A nanobody against a Chloroflexota thioredoxin domain

The chemical problem at this site is to cover exposed aromatic and aliphatic side chains while accommodating the polar and charged groups among them. The surface, built from helices and loops, belongs to a thioredoxin domain-containing protein from Chloroflexota. Structures and outcomes here are all computed, so every change in binding is a prediction rather than a measurement.

Target: MAGTEITLSELRGTPVVLNFWDTHCSYCQPQLVYLEQAAEQSDGEIAIIAVDIGETLSRVKQSFGDYKLHFTVALDTDAQVSYKYNVQYTPTTFFIDSGGVIRAIKIGASEMELWAGIETIRGPTP

Starting nanobody: EVQLVESGGGQVETGGSLRLSCQASGSTSTILIMAWFRQRPGKEREFVATINVGSGIETYGSSVKGRFTISRDNAKSTVYLQMNSLKPEDTAVYYCYALRRGGGSWGQGTQVTVSS

In silico complex, binder last:
């Protein structure tokens, strides 16, 4: 289990927006736009990670290249992370507080719900 | 590093059609997704349509699906929004947006007014 936990443990102390997507998912396109806009406005106070499900590096680079976007694109080439999180629809976004607790899960693309989810994990937690 | 200029807006009667254009210039090879957003009077900006430059996959907002079509002319670095069966609620400022390497870029917007 070390590989998956190592990825999340690198982000402890920071709220995380974890978005699962793939390059064939049409509604993932507006969600990626919303994620970039949120990343630009957040000044790095939250970690935004878009996890590509079950695709090769070359397929992802066709869509994103060697990006200087304000969010991170990570690969789940064998779909094991998405399986562990029980992701059955794309896009699906998990909102994880600085302590690693999932506070909200949202299926689909919505700017309003993205910001609502960000607000549940922003700032100190009890 | 990418500039976007919209054109094609104007006034049209209910049921009419308009075609918007968005000409991209600058580092256009860095563009990944082109999109149209709109801001209706008194409303927040909402997505209208997107197109992935590589895959060609198109996505539409529910209020415009079946009436609007996004397309791209790769040779001219231009994206279009064909708007058919226009309704007064389509009255808005329409913005072109490009998701590119280095972040997003917005156009200045073009007004579309649909009269009853």

Numbering is sequential along each chain, with no antibody scheme. Initially, the nanobody's CDR2 and nearby framework cover target residues Ser26 to Pro30, CDR1 reaches Phe64 and Tyr67, and CDR3 lies across Val33, Glu36 and Leu69. Each step edits the nanobody and is compared with the working design, the best so far.

We begin with valine in place of Ser55 and tyrosine in place of Arg100, and my read is a probable loss in affinity. The original residues only graze the target's Gln29 and Leu69, respectively. The variant has no reliable pose, and such marginal contacts do not explain why.

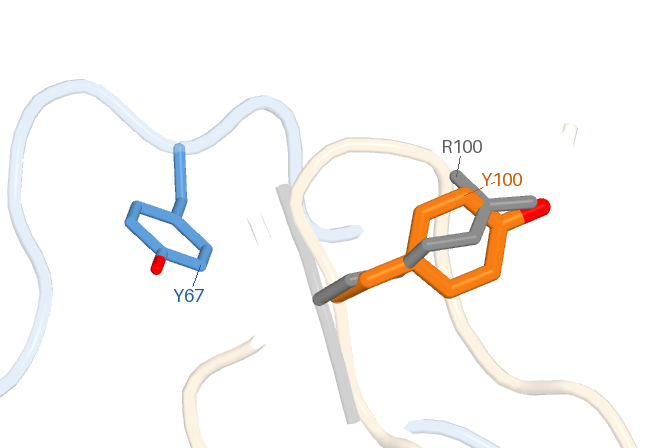
Tyrosine in place of Arg100 near target Tyr67, with the old side chain gray, the new one orange and target residues blue. Only one of the repeated predictions is pictured each time, with dashes for its possible hydrogen bonds; some don't hold up in repeat predictions, and the text doesn't count them.

With tyrosine in place of Arg100 and serine in place of Gly104, the predicted interaction is greatly weakened. Gly104 hydrogen-bonds through its backbone to the target's Glu40, and a side chain might disturb that geometry. The variant cannot be placed confidently, though, and either edit could be responsible.

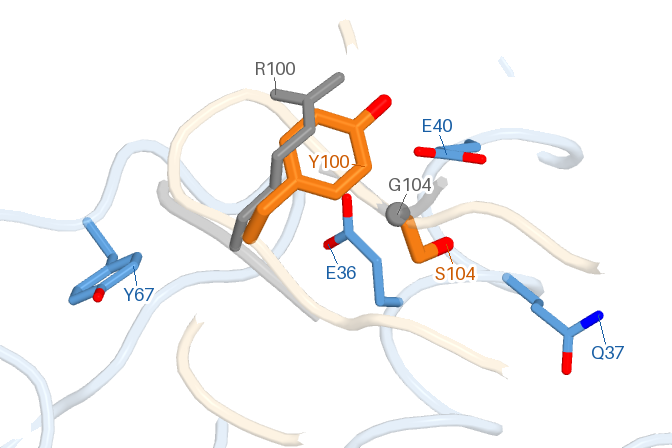
Serine in place of Gly104 and tyrosine in place of Arg100, with target Glu36, Gln37, Glu40 and Tyr67.

Next come phenylalanine in place of Leu32 and phenylalanine in place of Gly103, and predicted binding deteriorates sharply. Leu32 rests against the target's Phe64 and Tyr67, while Gly103 skims Glu36, Glu40 and Lys68 through His70. Without a dependable pose, I cannot tell which ring causes trouble.

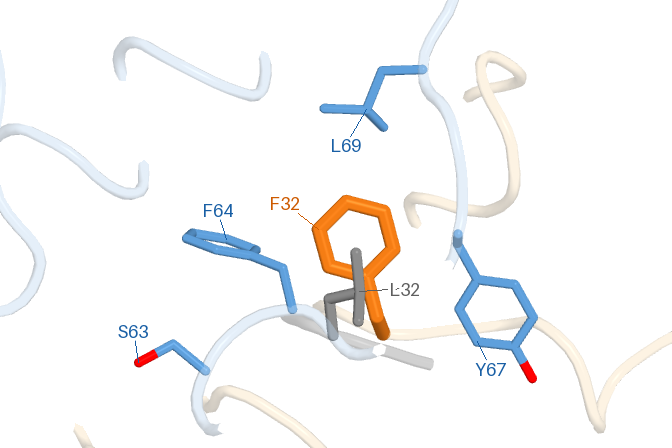
Phenylalanine in place of Leu32, with target Phe64, Tyr67 and Leu69.

The variant with methionine in place of Ile57 and tyrosine in place of Gly103 is predicted to bind far worse. Ile57 lies against the target's Ser26 and Gln29, with a backbone hydrogen bond to the latter. No convincing complex emerges, and a large ring at 103 is again one suspect.

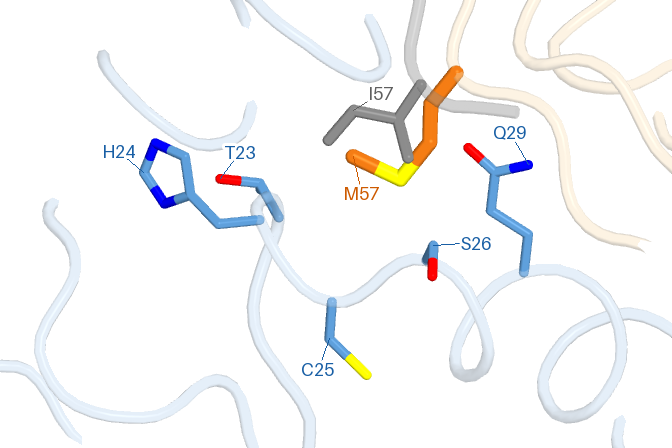
Methionine in place of Ile57, with target His24, Ser26 and Gln29.

For leucine in place of Ile33, the prediction is reduced binding. Ile33 in CDR1 leans on the target's Gln29, and the variant's pose is uncertain. These isomers differ in where they branch, so shape presumably matters here beyond hydrophobicity.

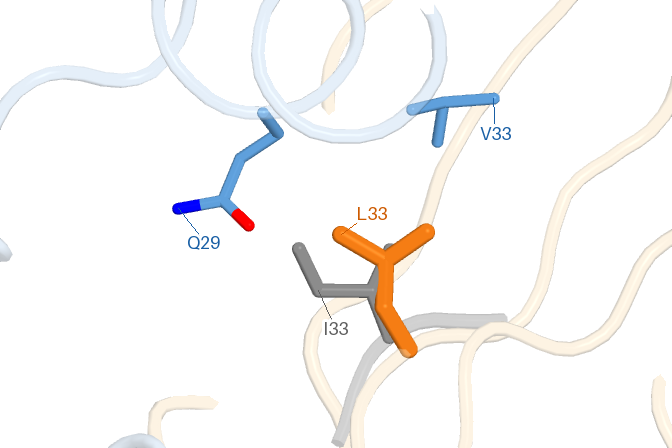
Leucine in place of Ile33, with target Gln29 and Val33.

I read lysine in place of Arg100 with glutamate in place of Gly103 as a probable large loss in affinity. No trustworthy pose results. Lysine preserves the charge at 100, whereas glutamate brings bulk and negative charge toward the target's Glu36 and Glu40, making it the likelier culprit.

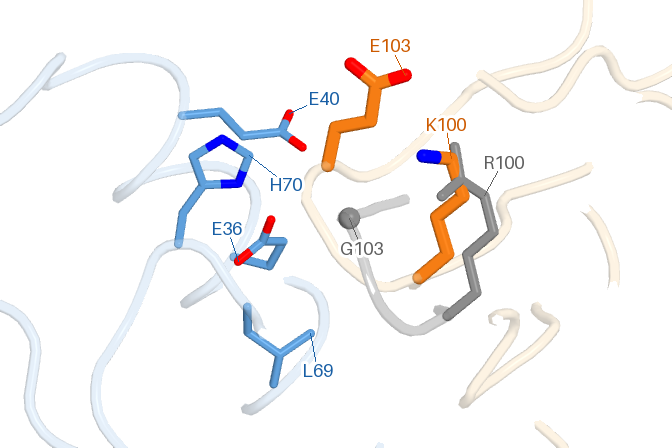
Glutamate in place of Gly103 and lysine in place of Arg100, with target Glu36, Glu40, Leu69 and His70.

With leucine in place of Ser29 and lysine in place of Gly54, the modelled interaction is strengthened. Neither original residue touches the target consistently. Now Leu29 in CDR1 brushes Tyr67, and Lys54 in CDR2 lies against the target's Ser63 and Phe64. Lysine's long hydrocarbon stem suits an aromatic neighbour, but the credit belongs to the pair. Both edits enter the working design.

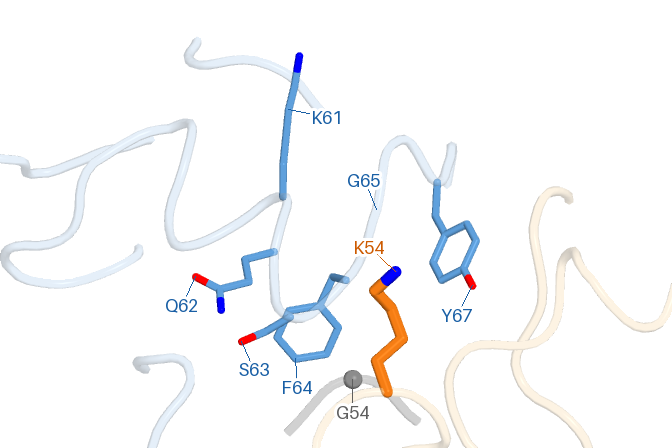
Lysine in place of Gly54, with target Ser63, Phe64, Gly65 and Tyr67.

Against that new baseline, tryptophan in place of Ile33 with threonine in place of Arg101 makes predicted binding deteriorate badly. Ile33 meets the target's Gln29, while Arg101 only skirts Tyr67 and Lys68. The pose becomes unreliable. A shape requirement at 33 would fit both this and the leucine result, though threonine may contribute.

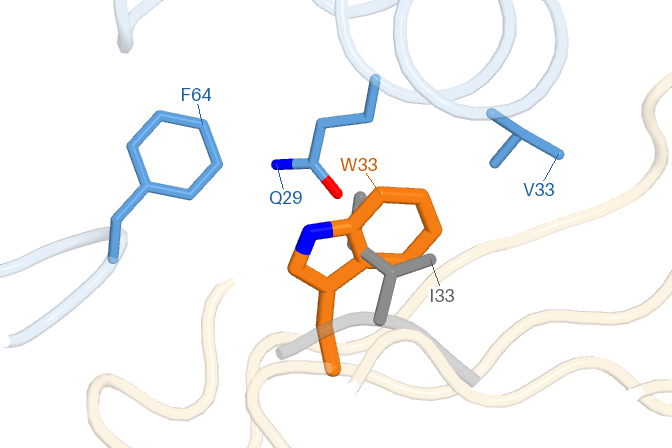
Tryptophan in place of Ile33, with target Gln29, Val33 and Phe64.

The variant with glutamate in place of Lys54 and valine in place of Gly104 is expected to bind much worse. It alters both the residue touching the target's Ser63 and Phe64 and the one bonded to Glu40, and yields no credible pose. Both replacements of Gly104 have now accompanied large losses, though neither came alone.

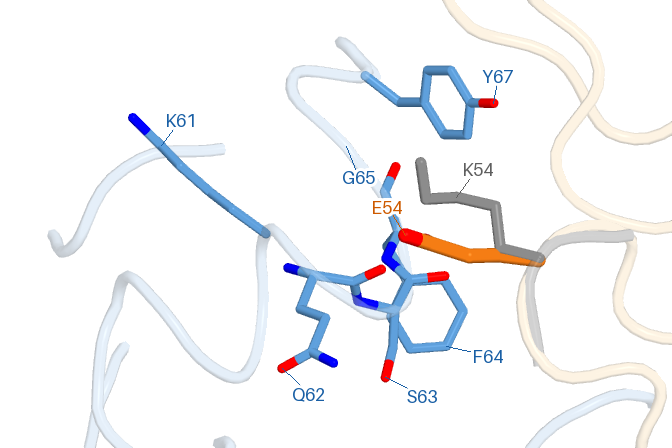
Glutamate in place of Lys54, laid onto the earlier design's pose, with target Ser63, Phe64 and Gly65.

For leucine in place of Gly103, the prediction is greatly reduced binding. Glycine passes lightly by the target's Glu36, Glu40, Lys68 and His70, and the variant finds no settled position. This edit stands alone, so I infer that the loop needs glycine's smallness or backbone freedom, which fits the earlier ring and glutamate variants too.

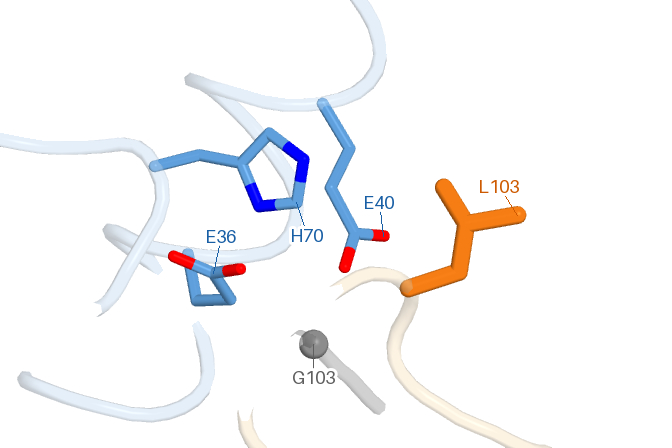
Leucine in place of Gly103, with target Glu36, Glu40 and His70.

My read on isoleucine in place of Lys54 is a probable loss in affinity. Isoleucine still meets the target's Ser63 and Phe64, and the nanobody's Arg101 even gains a hydrogen bond to the backbone of target Asp66. The contacts do not explain the loss; lysine's reach or charge may matter.

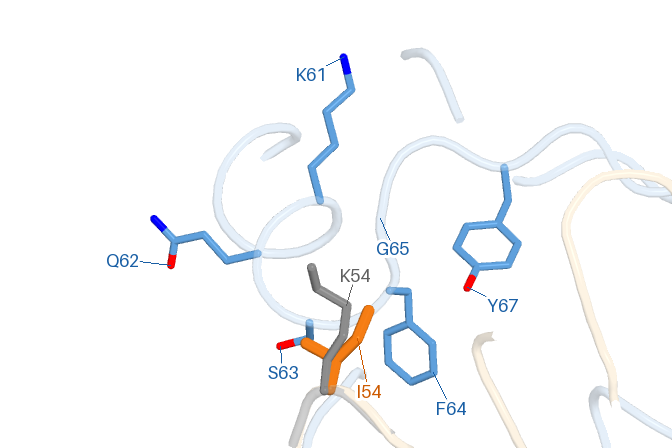
Isoleucine in place of Lys54, with target Ser63, Phe64 and Gly65.

With tryptophan in place of Asn52 and glycine in place of Tyr97, the computed interaction is severely weakened. Asn52 sits at the edge of contact with the target's Gln29, Ser63 and Phe64, and Tyr97 covers Val33. The pose is uncertain, and either crowding at 52 or a cavity at 97 could be responsible.

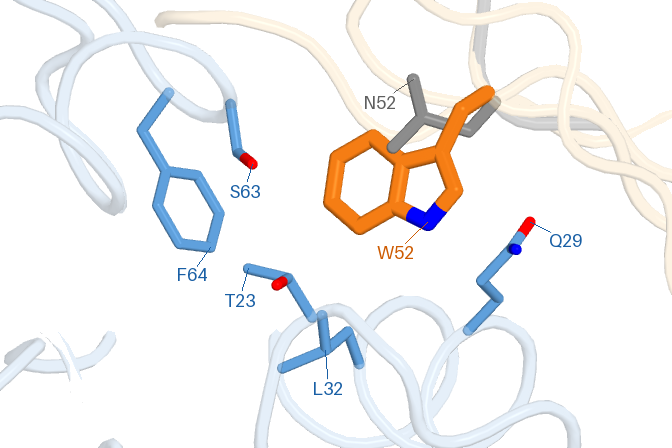
Tryptophan in place of Asn52, with target Gln29, Ser63 and Phe64.

Given glutamate in place of Leu32 and alanine in place of Thr59, predicted binding deteriorates steeply. Glutamate still touches the target's Phe64 and Tyr67, but puts a charge against their rings. Alanine gives up threonine's hydrogen bond to the target's Ser26 backbone and its contact with Pro30, while the nanobody's Lys54 slips off Phe64. New contacts from Thr50 to target Gln29 and Tyr97 to target Gln37 apparently cannot compensate.

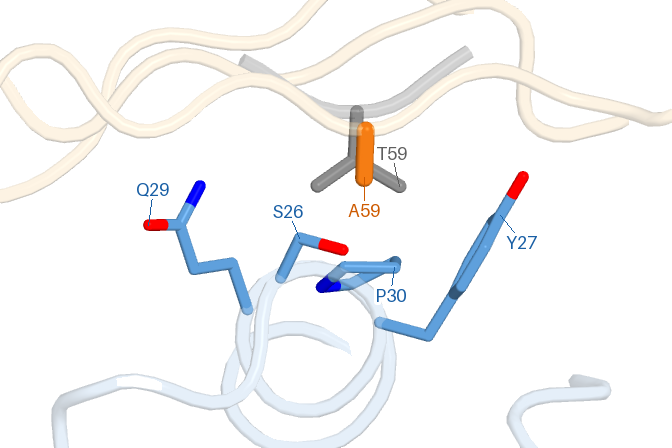
Alanine in place of Thr59, with target Ser26, Tyr27, Gln29 and Pro30.

The variant with leucine in place of Ile31 is predicted to bind about as well. Ile31 makes a backbone hydrogen bond to the target's Tyr67, whereas leucine keeps no steady contact, suggesting that this bond contributes little. The working design retains isoleucine.

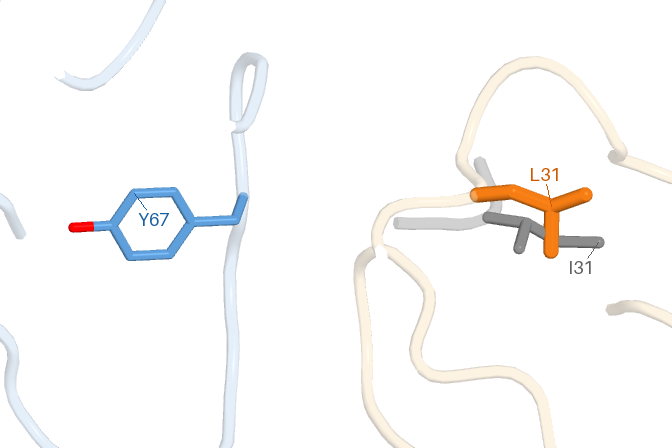
Leucine in place of Ile31, with target Tyr67.

For glutamate in place of Lys54, now alone, the prediction is reduced binding. Glutamate keeps the target's Ser63 but loses Phe64, and the nanobody's Ile57 loses target His24. Together with the isoleucine result, this suggests a preference for a long, positively charged side chain.

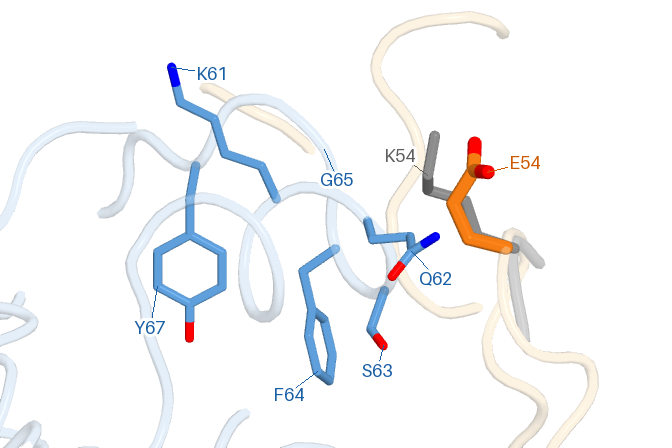
Glutamate in place of Lys54, with target Ser63, Phe64 and Gly65.

I read phenylalanine in place of Leu32, by itself, as a probable gain in affinity. The ring keeps the target's Phe64 and Tyr67 and also reaches Leu69, plausibly filling this hydrophobic patch better. The nanobody's Arg101 gains a hydrogen bond to the target's Asp66 backbone. This edit is carried forward. Its earlier poor showing probably came from the accompanying edit at Gly103, although the background also differed.

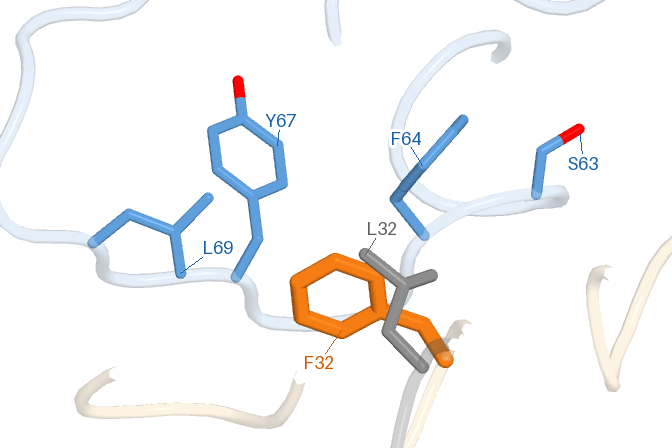
Phenylalanine in place of Leu32, with target Phe64, Tyr67 and Leu69.

With valine in place of Leu99, the predicted interaction is drastically weakened. Leu99 in CDR3 nestles among the target's Leu32, Val33, Glu36 and Leu69, and the variant has no reliable pose. Valine is shorter and branches earlier, so it probably cannot fill that space.

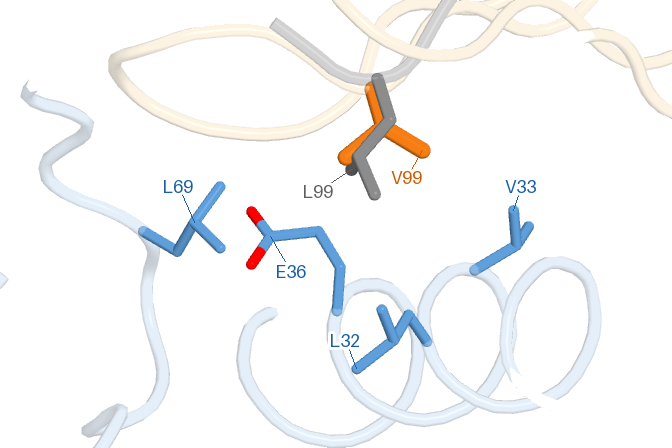
Valine in place of Leu99, with target Leu32, Val33, Glu36 and Leu69.

The best design overall carries leucine in place of Ser29, phenylalanine in place of Leu32 and lysine in place of Gly54. It is predicted to bind far better than the starting nanobody, with moderate confidence in the interface.

Final nanobody: EVQLVESGGGQVETGGSLRLSCQASGSTLTIFIMAWFRQRPGKEREFVATINVKSGIETYGSSVKGRFTISRDNAKSTVYLQMNSLKPEDTAVYYCYALRRGGGSWGQGTQVTVSS

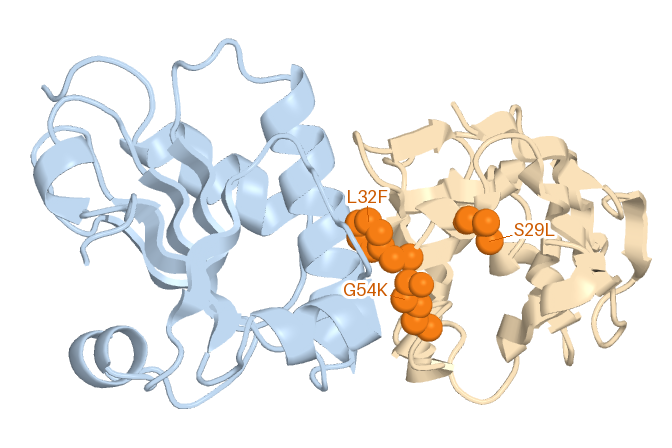
The whole final complex, with the target pale blue, the nanobody pale orange and side chains that differ from the start as orange spheres.

For this target, the predictions favor well-fitted hydrophobic side chains: an aromatic ring at nanobody position 32 against target Phe64, Tyr67 and Leu69, leucine at 99 beside target Val33, and isoleucine at 33 against target Gln29. At 54, beside target Ser63 and Phe64, they prefer lysine to isoleucine or glutamate.

The rest of the modelled interface is worth preserving, though its residues were not tested singly. The nanobody's Phe37, Phe47 and Tyr97 cover the target's Tyr27, Pro30, Val33 and Tyr34. Its Thr50, Ile57, Thr59 and Tyr60 hydrogen-bond along target Ser26, Tyr27 and Gln29, while Arg45 and Arg101 form salt bridges with target Glu111 and Asp66, respectively.

The predictions also favor glycine at 103 and, less certainly, at 104. They argue against adding bulk there, shortening Leu99 or reshaping Ile33, and they suggest keeping negative charge away from the target's aromatic patch.